Target: Dirigent protein from Burkholderiaceae

Target sequence: MNAALAAMIFGASLSPFSSVSWAQNNVMPQQGSATYVAYYLNHVLSTMDMGEKNSGAVIEGFGITRSDNGQKPFDKLSVHCLFFEGARGGQYSETGSCTETDTDGDMIYLTVATDTQTFTGGTGKYKGISGTGTFSGHPLRPPAPGTFAVEVEHKVNWKLK

Starting minibinder sequence: GMTINQLRMGSMFTEMAIDPAKRKLAAAPDSQGAERKRLKKIIKRLKRELQELIDELEAKEAAAQ

Structure prediction before any mutation:
């Protein structure tokens, strides 16, 4: 008596390919984390020596942002900031306010307090944005008298309402 | 203490204050002896403060390695 052998045929399946490249560059997610770099050229508007380890300065800054792989929202923003910076007893601090404007003209608003930033609102695509971040600067050689340049790494978490 | 960012930025601002003070000293006439002494003291103080910030920054960076 011959038993018939059942043969199992395993077919190779090809997974569907996912292409999300345009979505990462054009679609604004509702929340996320990002690392981006900003390059600032800053104007020193006024300074004050206040004796031993005390000082103040008023700064107007202009910058641009770049993110890894061109990831939105923090790639190719134009930045405009006003800062107050200084030292008290050798402790460096800063406060500031900034706008960041994308290529469509939509804006992100943020405030700065020593090493930290807070998103406070925005327009268009960024309406209702909130979140926080940290940043760390690396001074560059000043390109002109009365200025300084800095490369700043930003690490942020953000969400839309 | 200060973070590495605070030390970098504080060092930059302290260093930036030295050259204007030197220019004021170079422009002060010899007849202003008291002002010249005051400016020399400010420059010496700023150089000391800068060195202290640089030393603290280097120590903090070494500890982070």
């Amino acid at each position: 008596m011959n038993a018939a052998l059942a043969a199992m045929i395993f077919g190779a399946s090809l997974s569907p390919f996912s292409s999300v490249s345009w979505a990462q560059n054009n679609v604004m997610p509702q929340q996320g984390s990002a690392t981006y770099v900003a390059y600032y050229l800053n104007h020193v508007l006024s300074t004050m020596d206040m004796g031993e380890k005390n000082s103040g300065a008023v700064i107007e800054g202009f910058g641009i942002t770049r993110s890894d792989n061109g990831q939105k929202p923090f790639d190719k923003l134009s930045v405009h900031c006003l800062f107050f910076e200084g030292a008290r007893g050798g402790q460096y601090s800063e406060t500031g306010s900034c706008t960041e404007t994308d290529t469509d003209g939509d804006m992100i608003y943020l405030t700065v307090a020593t090493d930290t930033q807070t998103f406070t609102g925005g327009t268009g695509k960024y309406k209702g944005i909130s979140g926080t971040g940290t940043f760390s600067g690396h001074p560059l050689r000043p390109p002109a008298p009365g200025t300084f340049a800095v490369e700043v790494e930003h690490k942020v978490n953000w969400k839309l309402k | 203490g200060m973070t590495i960012n605070q030390l970098r930025m504080g060092s930059m601002f302290t260093e930036m204050a030295i050259d204007p003070a030197k220019r004021k000293l170079a422009a002060a006439p010899d007849s202003q002896g008291a002002e010249r002494k005051r400016l020399k003291k400010i420059i010496k103080r700023l150089k000391r403060e800068l060195q202290e910030l640089i030393d603290e920054l280097e120590a903090k960076e070494a500890a982070a390695q």

All structures and binding outcomes here were predicted by computer, and none was measured.

## Design 1: M2Q

For the M2Q variant, predicted affinity rose relative to the starting binder. Met2, in the binder's N-terminal loop, had rested against target Gln91 and Tyr92. Glutamine stayed against Gln91 and added hydrogen bonds to the backbone of target Gly90 and Tyr92. This stretch of backbone probably suited an amide better than a nonpolar side chain. The variant became the incumbent, the basis for further substitutions.

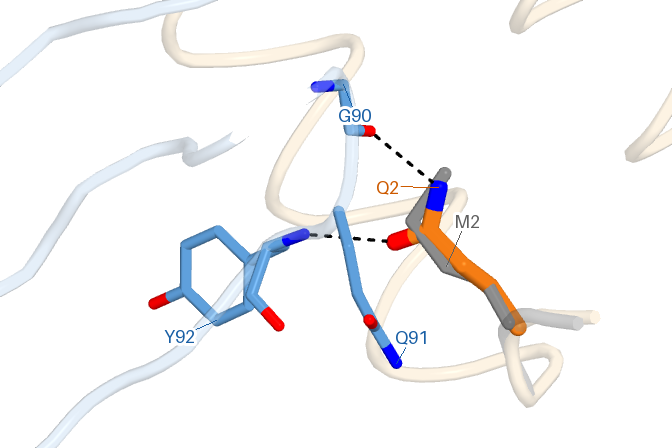
M2Q beside target Gly90, Gln91 and Tyr92, with the old side chain gray, the new one orange and target residues blue. Each close-up shows one of several predicted models, with close polar atoms joined by dashes; only those that persist from model to model count as bonds in the text.

## Design 2: M12Q and P20V

The variant with M12Q and P20V was predicted to gain affinity. In binder helix 1, Gln12 kept methionine's contacts with target Pro139 and Phe148 and added a hydrogen bond to the backbone of Ala149. Val20 met target Thr47, whereas proline had lacked a steady partner. Removing proline may also have steadied the helix, but neither substitution was tested alone. Both were carried forward.

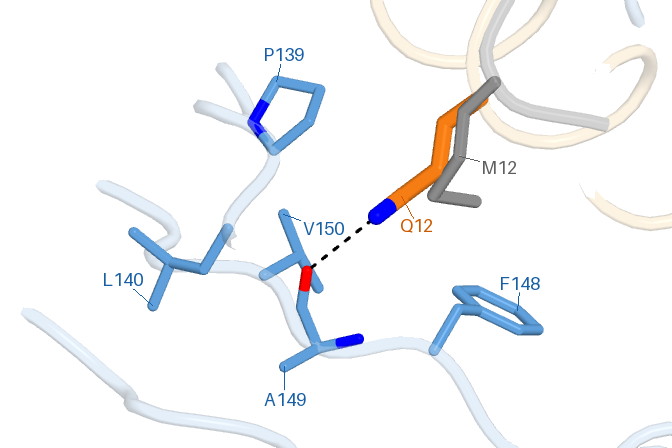
M12Q among target Pro139, Phe148 and Ala149.

## Design 3: Q2S and T3H

Carrying Q2S and T3H, the modelled complex appeared far less stable than the incumbent. The short Ser2 lost the hydrogen bonds to target Gly90 and Tyr92 and only grazed Asp115. His3 gave up threonine's hydrogen bond to that aspartate, and binder Asn5 lost its bond there too. Releasing both loop anchors probably explained the drop, and the pair was discarded.

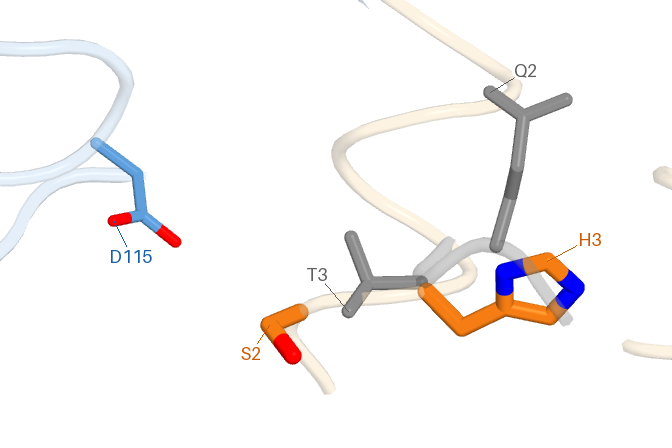
Q2S and T3H near target Asp115, with the old binder laid onto the new pose.

## Design 4: D19F and R45A

With D19F and R45A introduced, the prediction was impaired binding. Asp19 in helix 1 had only brushed target Gly146, while Phe19 lay against both Pro145 and Gly146. In helix 2, Ala45 lost arginine's salt bridge to target Asp49 and its contacts with Gly51 and Glu52. Binder Arg38 took up Asp49, but binder Arg48 lost its bridge to Glu52. Losses at this acidic patch may have outweighed the new packing. Neither substitution was kept.

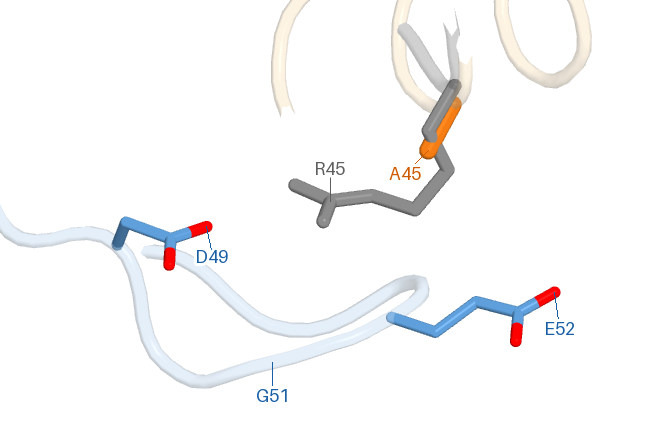
R45A beside target Asp49, Gly51 and Glu52.

## Design 5: R23E

The expected effect of R23E was neither stronger nor weaker binding. Arg23 in helix 1 had only skimmed target Pro145, and glutamate made no lasting contact. The position seemed too peripheral for charge reversal to matter, and the incumbent stayed.

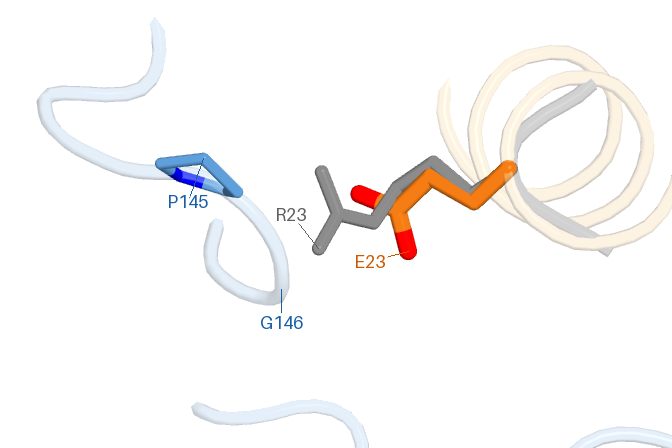
R23E near target Pro145 and Gly146.

## Design 6: T3S

For the T3S variant, computed affinity stayed level. Serine preserved the binder loop's hydrogen bond to target Asp115 while losing threonine's packing against it, suggesting that the hydroxyl mattered more than the methyl group. Thr3 was retained.

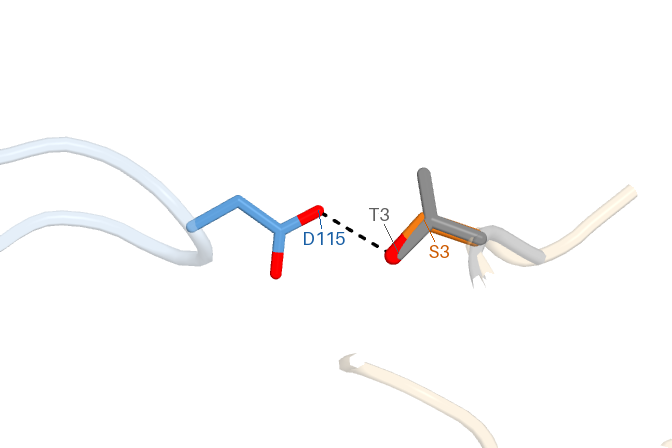
T3S beside target Asp115.

## Design 7: R8V

The R8V variant was predicted to lose a great deal of affinity. Arg8 in helix 1 had hydrogen-bonded to target Ser136 and lain against Pro139. Valine touched Gly137 and Pro139 but could not supply that bond. Binder Met9 also shifted away from target Gly137 and Val150, and binder Gln6 stopped packing against target Tyr92, so the disturbance apparently spread along the helix. Arg8 stayed.

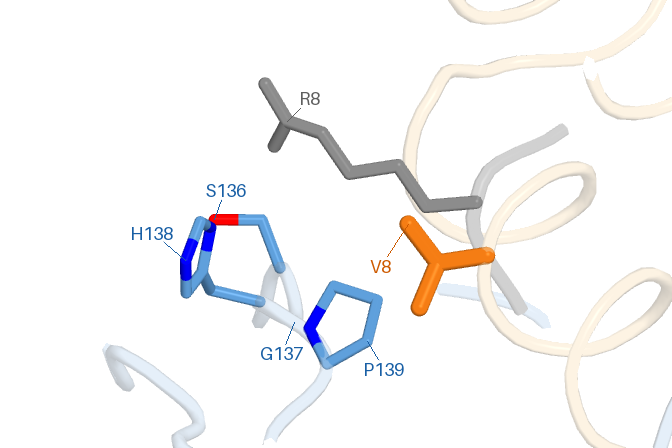
R8V beside target Ser136, Gly137 and Pro139.

## Design 8: R8L and Q12Y

With R8L and Q12Y, the predicted complex appeared much less stable than the incumbent. Leu8 lost the bond to target Ser136 and scarcely reached Gly137 and Pro139. Tyr12 still met target Pro139 and Phe148 but lacked the bond to Ala149. Binder Thr3 and Gln6 also lost their usual hydrogen bonds. The missing polar links were a plausible cause, though the cost could not be divided between the substitutions. Both were dropped.

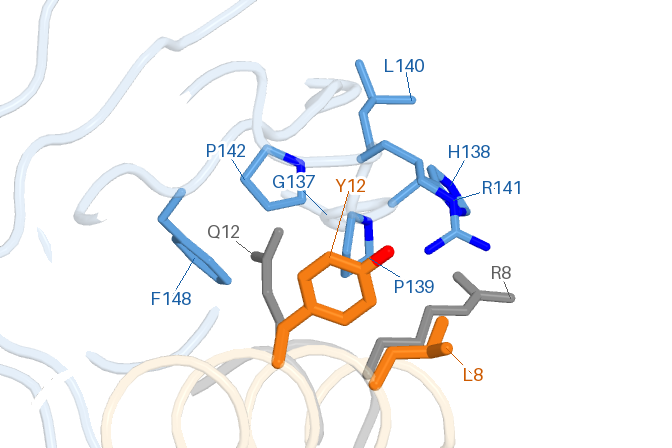
R8L and Q12Y near target Gly137, Pro139 and Phe148.

## Design 9: Q6H

When Q6H was introduced, the computed verdict for binding was impairment. Gln6 in helix 1 had hydrogen-bonded to the backbone of target Tyr92 and touched Tyr92 and Thr114. Histidine kept Thr114 but bonded to target Asp115 instead, while binder Thr3 lost Asp115 and binder Arg8 lost target Ser136. The ring may have competed for a partner that was already engaged. Gln6 was retained.

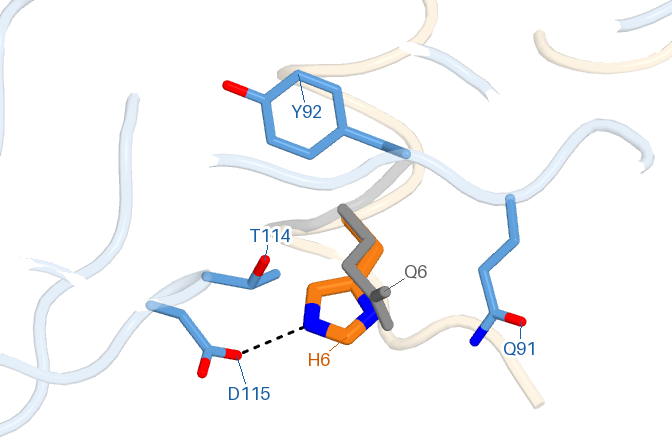
Q6H among target Tyr92, Thr114 and Asp115.

## Design 10: I42Q

I42Q left predicted binding neither stronger nor weaker. Both side chains at this helix 2 position leaned on target Asp49, so the contact apparently did not need a hydrophobic residue. The incumbent was unchanged.

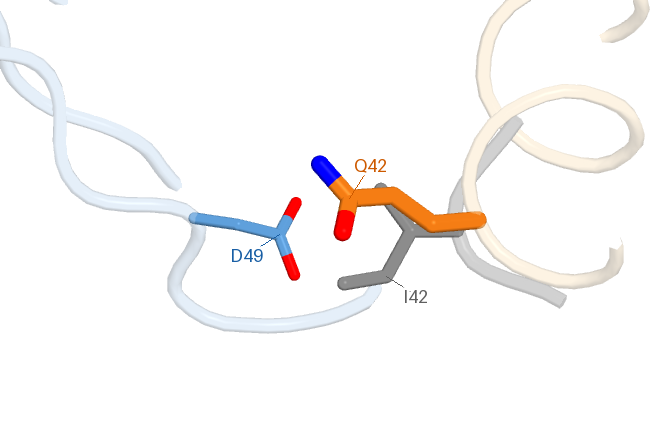
I42Q beside target Asp49.

## Design 11: N5R and F13V

For the variant with N5R and F13V, predicted affinity fell sharply. In helix 1, Arg5 gained a salt bridge to target Glu94 but gave up asparagine's hydrogen bonds to Asp115 and the Gly137 backbone. Phe13 had covered target Ser55, Ala57, Glu85, Gly86 and Tyr92, whereas valine reached only Glu85. Binder Arg8 also lost its bond to target Ser136. The new charge pair seemingly could not offset these losses, and neither substitution was kept.

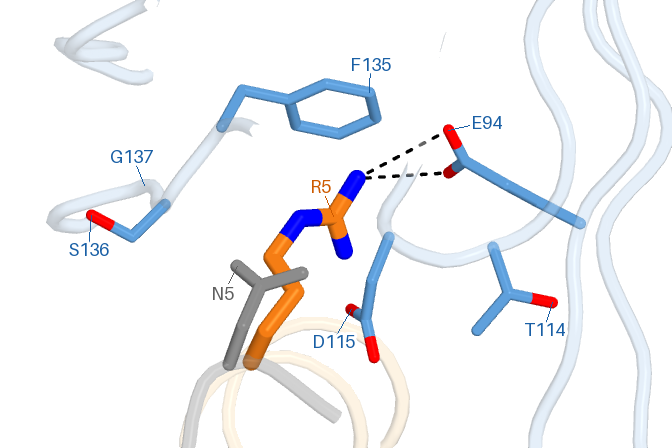
N5R among target Glu94, Asp115, Ser136 and Gly137.

## Design 12: A17L

The A17L variant gained predicted affinity. Ala17 in helix 1 had made no stable contact, whereas leucine reached Thr47 on a target strand, and neighbouring binder Met16 picked up target Phe148. The larger side chain probably extended the helix's packing surface. This design became the incumbent.

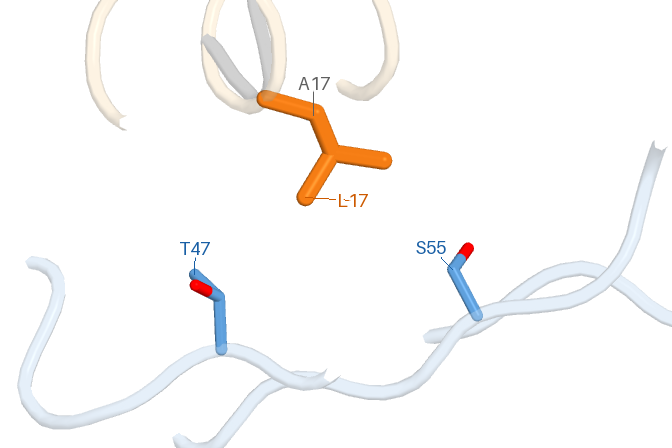
A17L near target Thr47 and Ser55.

## Design 13: L17R

Carrying L17R, the modelled complex appeared as stable as the incumbent. Arginine exchanged leucine's contact with target Thr47 for a salt bridge to Asp49 and a hydrogen bond to Ser55. The position seemed able to use either nonpolar packing or polar bonds, provided its side chain reached the target. Leu17 was retained.

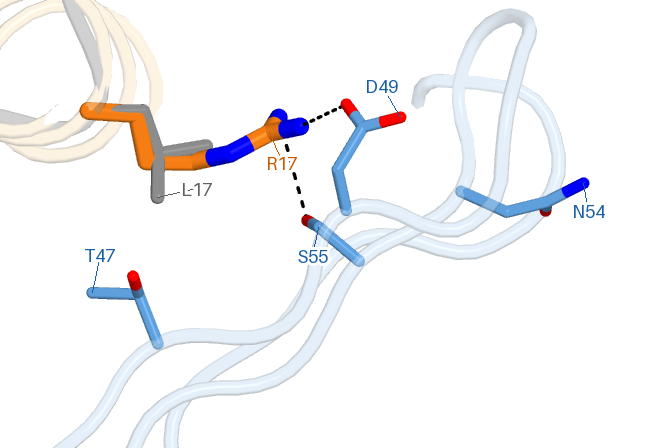
L17R among target Thr47, Asp49 and Ser55.

## Design 14: N5Y and M9Y

With N5Y and M9Y introduced, the prediction was severely impaired binding. Tyr5 hydrogen-bonded to target Glu94 and the Thr114 backbone in place of Asp115 and Gly137. One helical turn along, Tyr9 kept methionine's contacts with target Tyr92 and Gly137 but lost Val150. The bond from binder Arg8 to target Ser136 also disappeared. Two bulky rings may have fitted poorly where slimmer side chains had sat, and the pair was discarded.

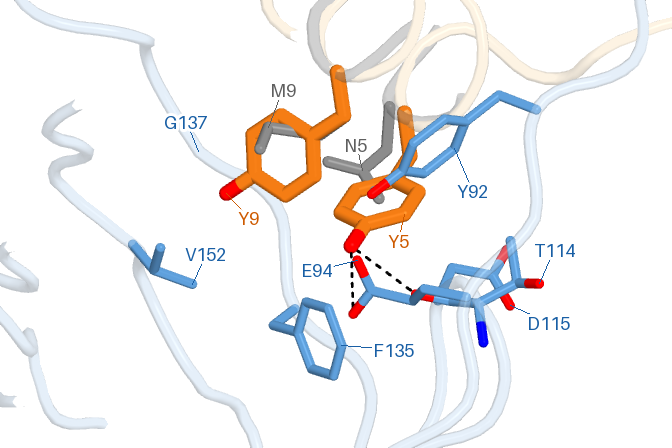
N5Y and M9Y among target Tyr92, Glu94, Thr114, Asp115 and Gly137.

## Design 15: R23E and A64E

The expected effect of R23E with A64E was essentially unchanged binding. Glu23 only grazed target Pro145, and binder position 64, at the end of helix 2, had no steady partner before or after. Both charges apparently lay outside the working interface. Neither was adopted.

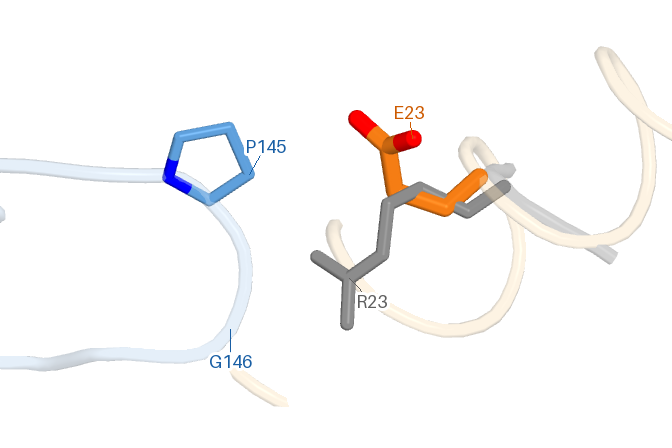
R23E beside target Pro145 and Gly146.

## Design 16: L53V

For the L53V variant, modelled affinity stayed level with the incumbent. Leu53 in helix 2 had made only glancing contact with target Gly90, so the shorter valine probably had little to lose by withdrawing. Leucine stayed.

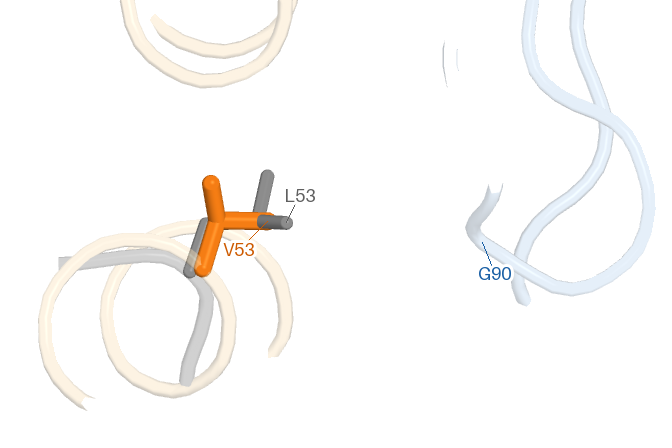
L53V near target Gly90.

## Design 17: F13N

The F13N variant was predicted to keep the incumbent's affinity. Asparagine lost the ring's contacts with target Ala57, Glu85 and Gly86, but stayed against Tyr92 and hydrogen-bonded to Ser55. Binder Arg8 also gained a bond to target His138. These polar links may have compensated for the lost packing, making an aromatic ring dispensable here. The incumbent kept Phe13.

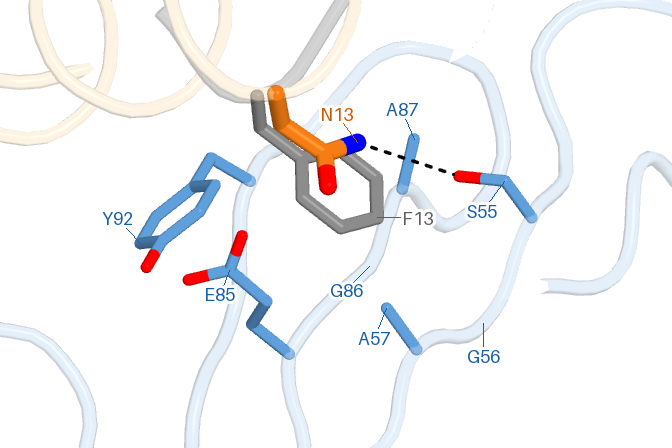
F13N among target Ser55, Ala57, Glu85 and Tyr92.

## Design 18: R8H

With R8H, the computed complex appeared less stable than the incumbent. Histidine remained against target Pro139 but lost the hydrogen bond to Ser136, as valine and leucine had. No other contacts changed, which pointed to the value of arginine's long reach and polar tip. Arg8 was retained.

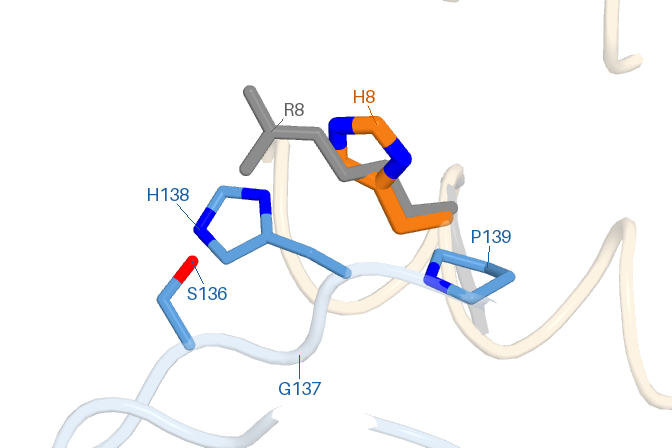
R8H beside target Ser136 and Pro139.

## Design 19: Q12F

When Q12F was introduced, the predicted verdict for binding was impairment. Phenylalanine touched target Pro139, Phe148 and Val150 but could not hydrogen-bond to the Ala149 backbone. Binder Gln6 also lost its hold on target Tyr92, and binder Met16 left target Thr47. Extra nonpolar contact seemed a poor trade for glutamine's bond and undisturbed neighbours. The substitution was dropped.

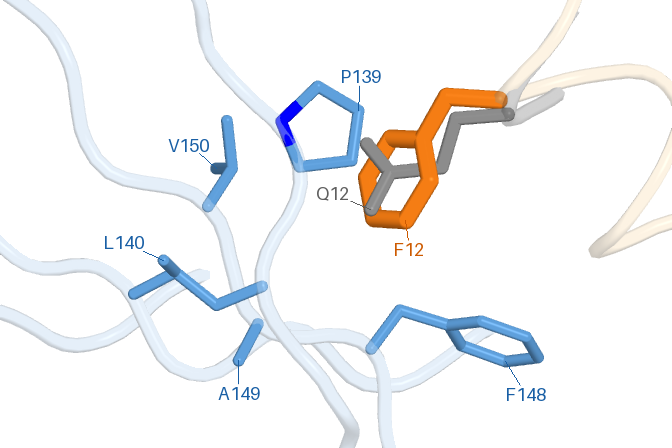
Q12F among target Pro139, Phe148, Ala149 and Val150.

## Overall best design

The best was design 12, which carried M2Q, M12Q, A17L and P20V. It was predicted to bind far better than the start, and its interface was modelled with confidence.

Final sequence: GQTINQLRMGSQFTEMLIDVAKRKLAAAPDSQGAERKRLKKIIKRLKRELQELIDELEAKEAAAQ

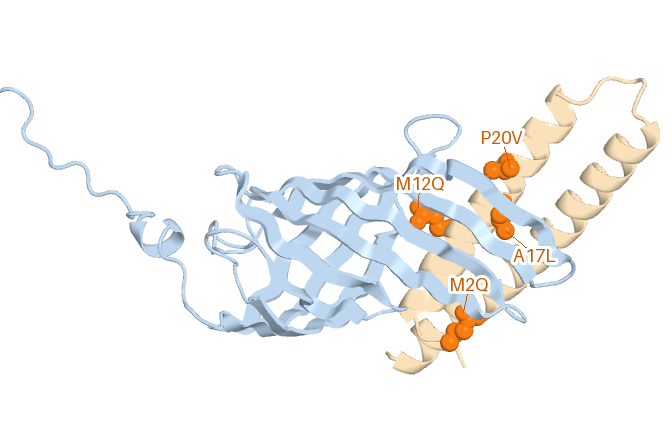
The whole final complex, with the target pale blue, the binder pale orange and side chains that differ from the start as orange spheres.

## What the predictions favored

The predictions favored hydrogen-bonding side chains in the binder's N-terminal loop and helix 1, often paired with target backbone. Binder Gln2 and Gln6 held the target's Gly90 to Tyr92 stretch, while Asn5 and a hydroxyl at binder position 3 engaged target Asp115. Binder Arg8 reached target Ser136, and binder Gln12 reached target Ala149.

Packing came from binder Met9, Phe13, Met16, Leu17 and Val20, although asparagine at 13 or arginine at 17 served about equally well with polar partners. In helix 2, Arg45 and Arg48 complemented target Asp49 and Glu52, and binder Glu52 paired with target Lys53. Binder positions 23, 42, 53 and 64 tolerated the substitutions tried.

The predictions disfavored shorter replacements for binder Arg8, histidine at 6 and an aromatic ring at 12. Designs that stripped the loop's hydrogen bonds, enlarged Asn5 or removed Arg45 also fared worse, though those changes were seen only in paired substitutions.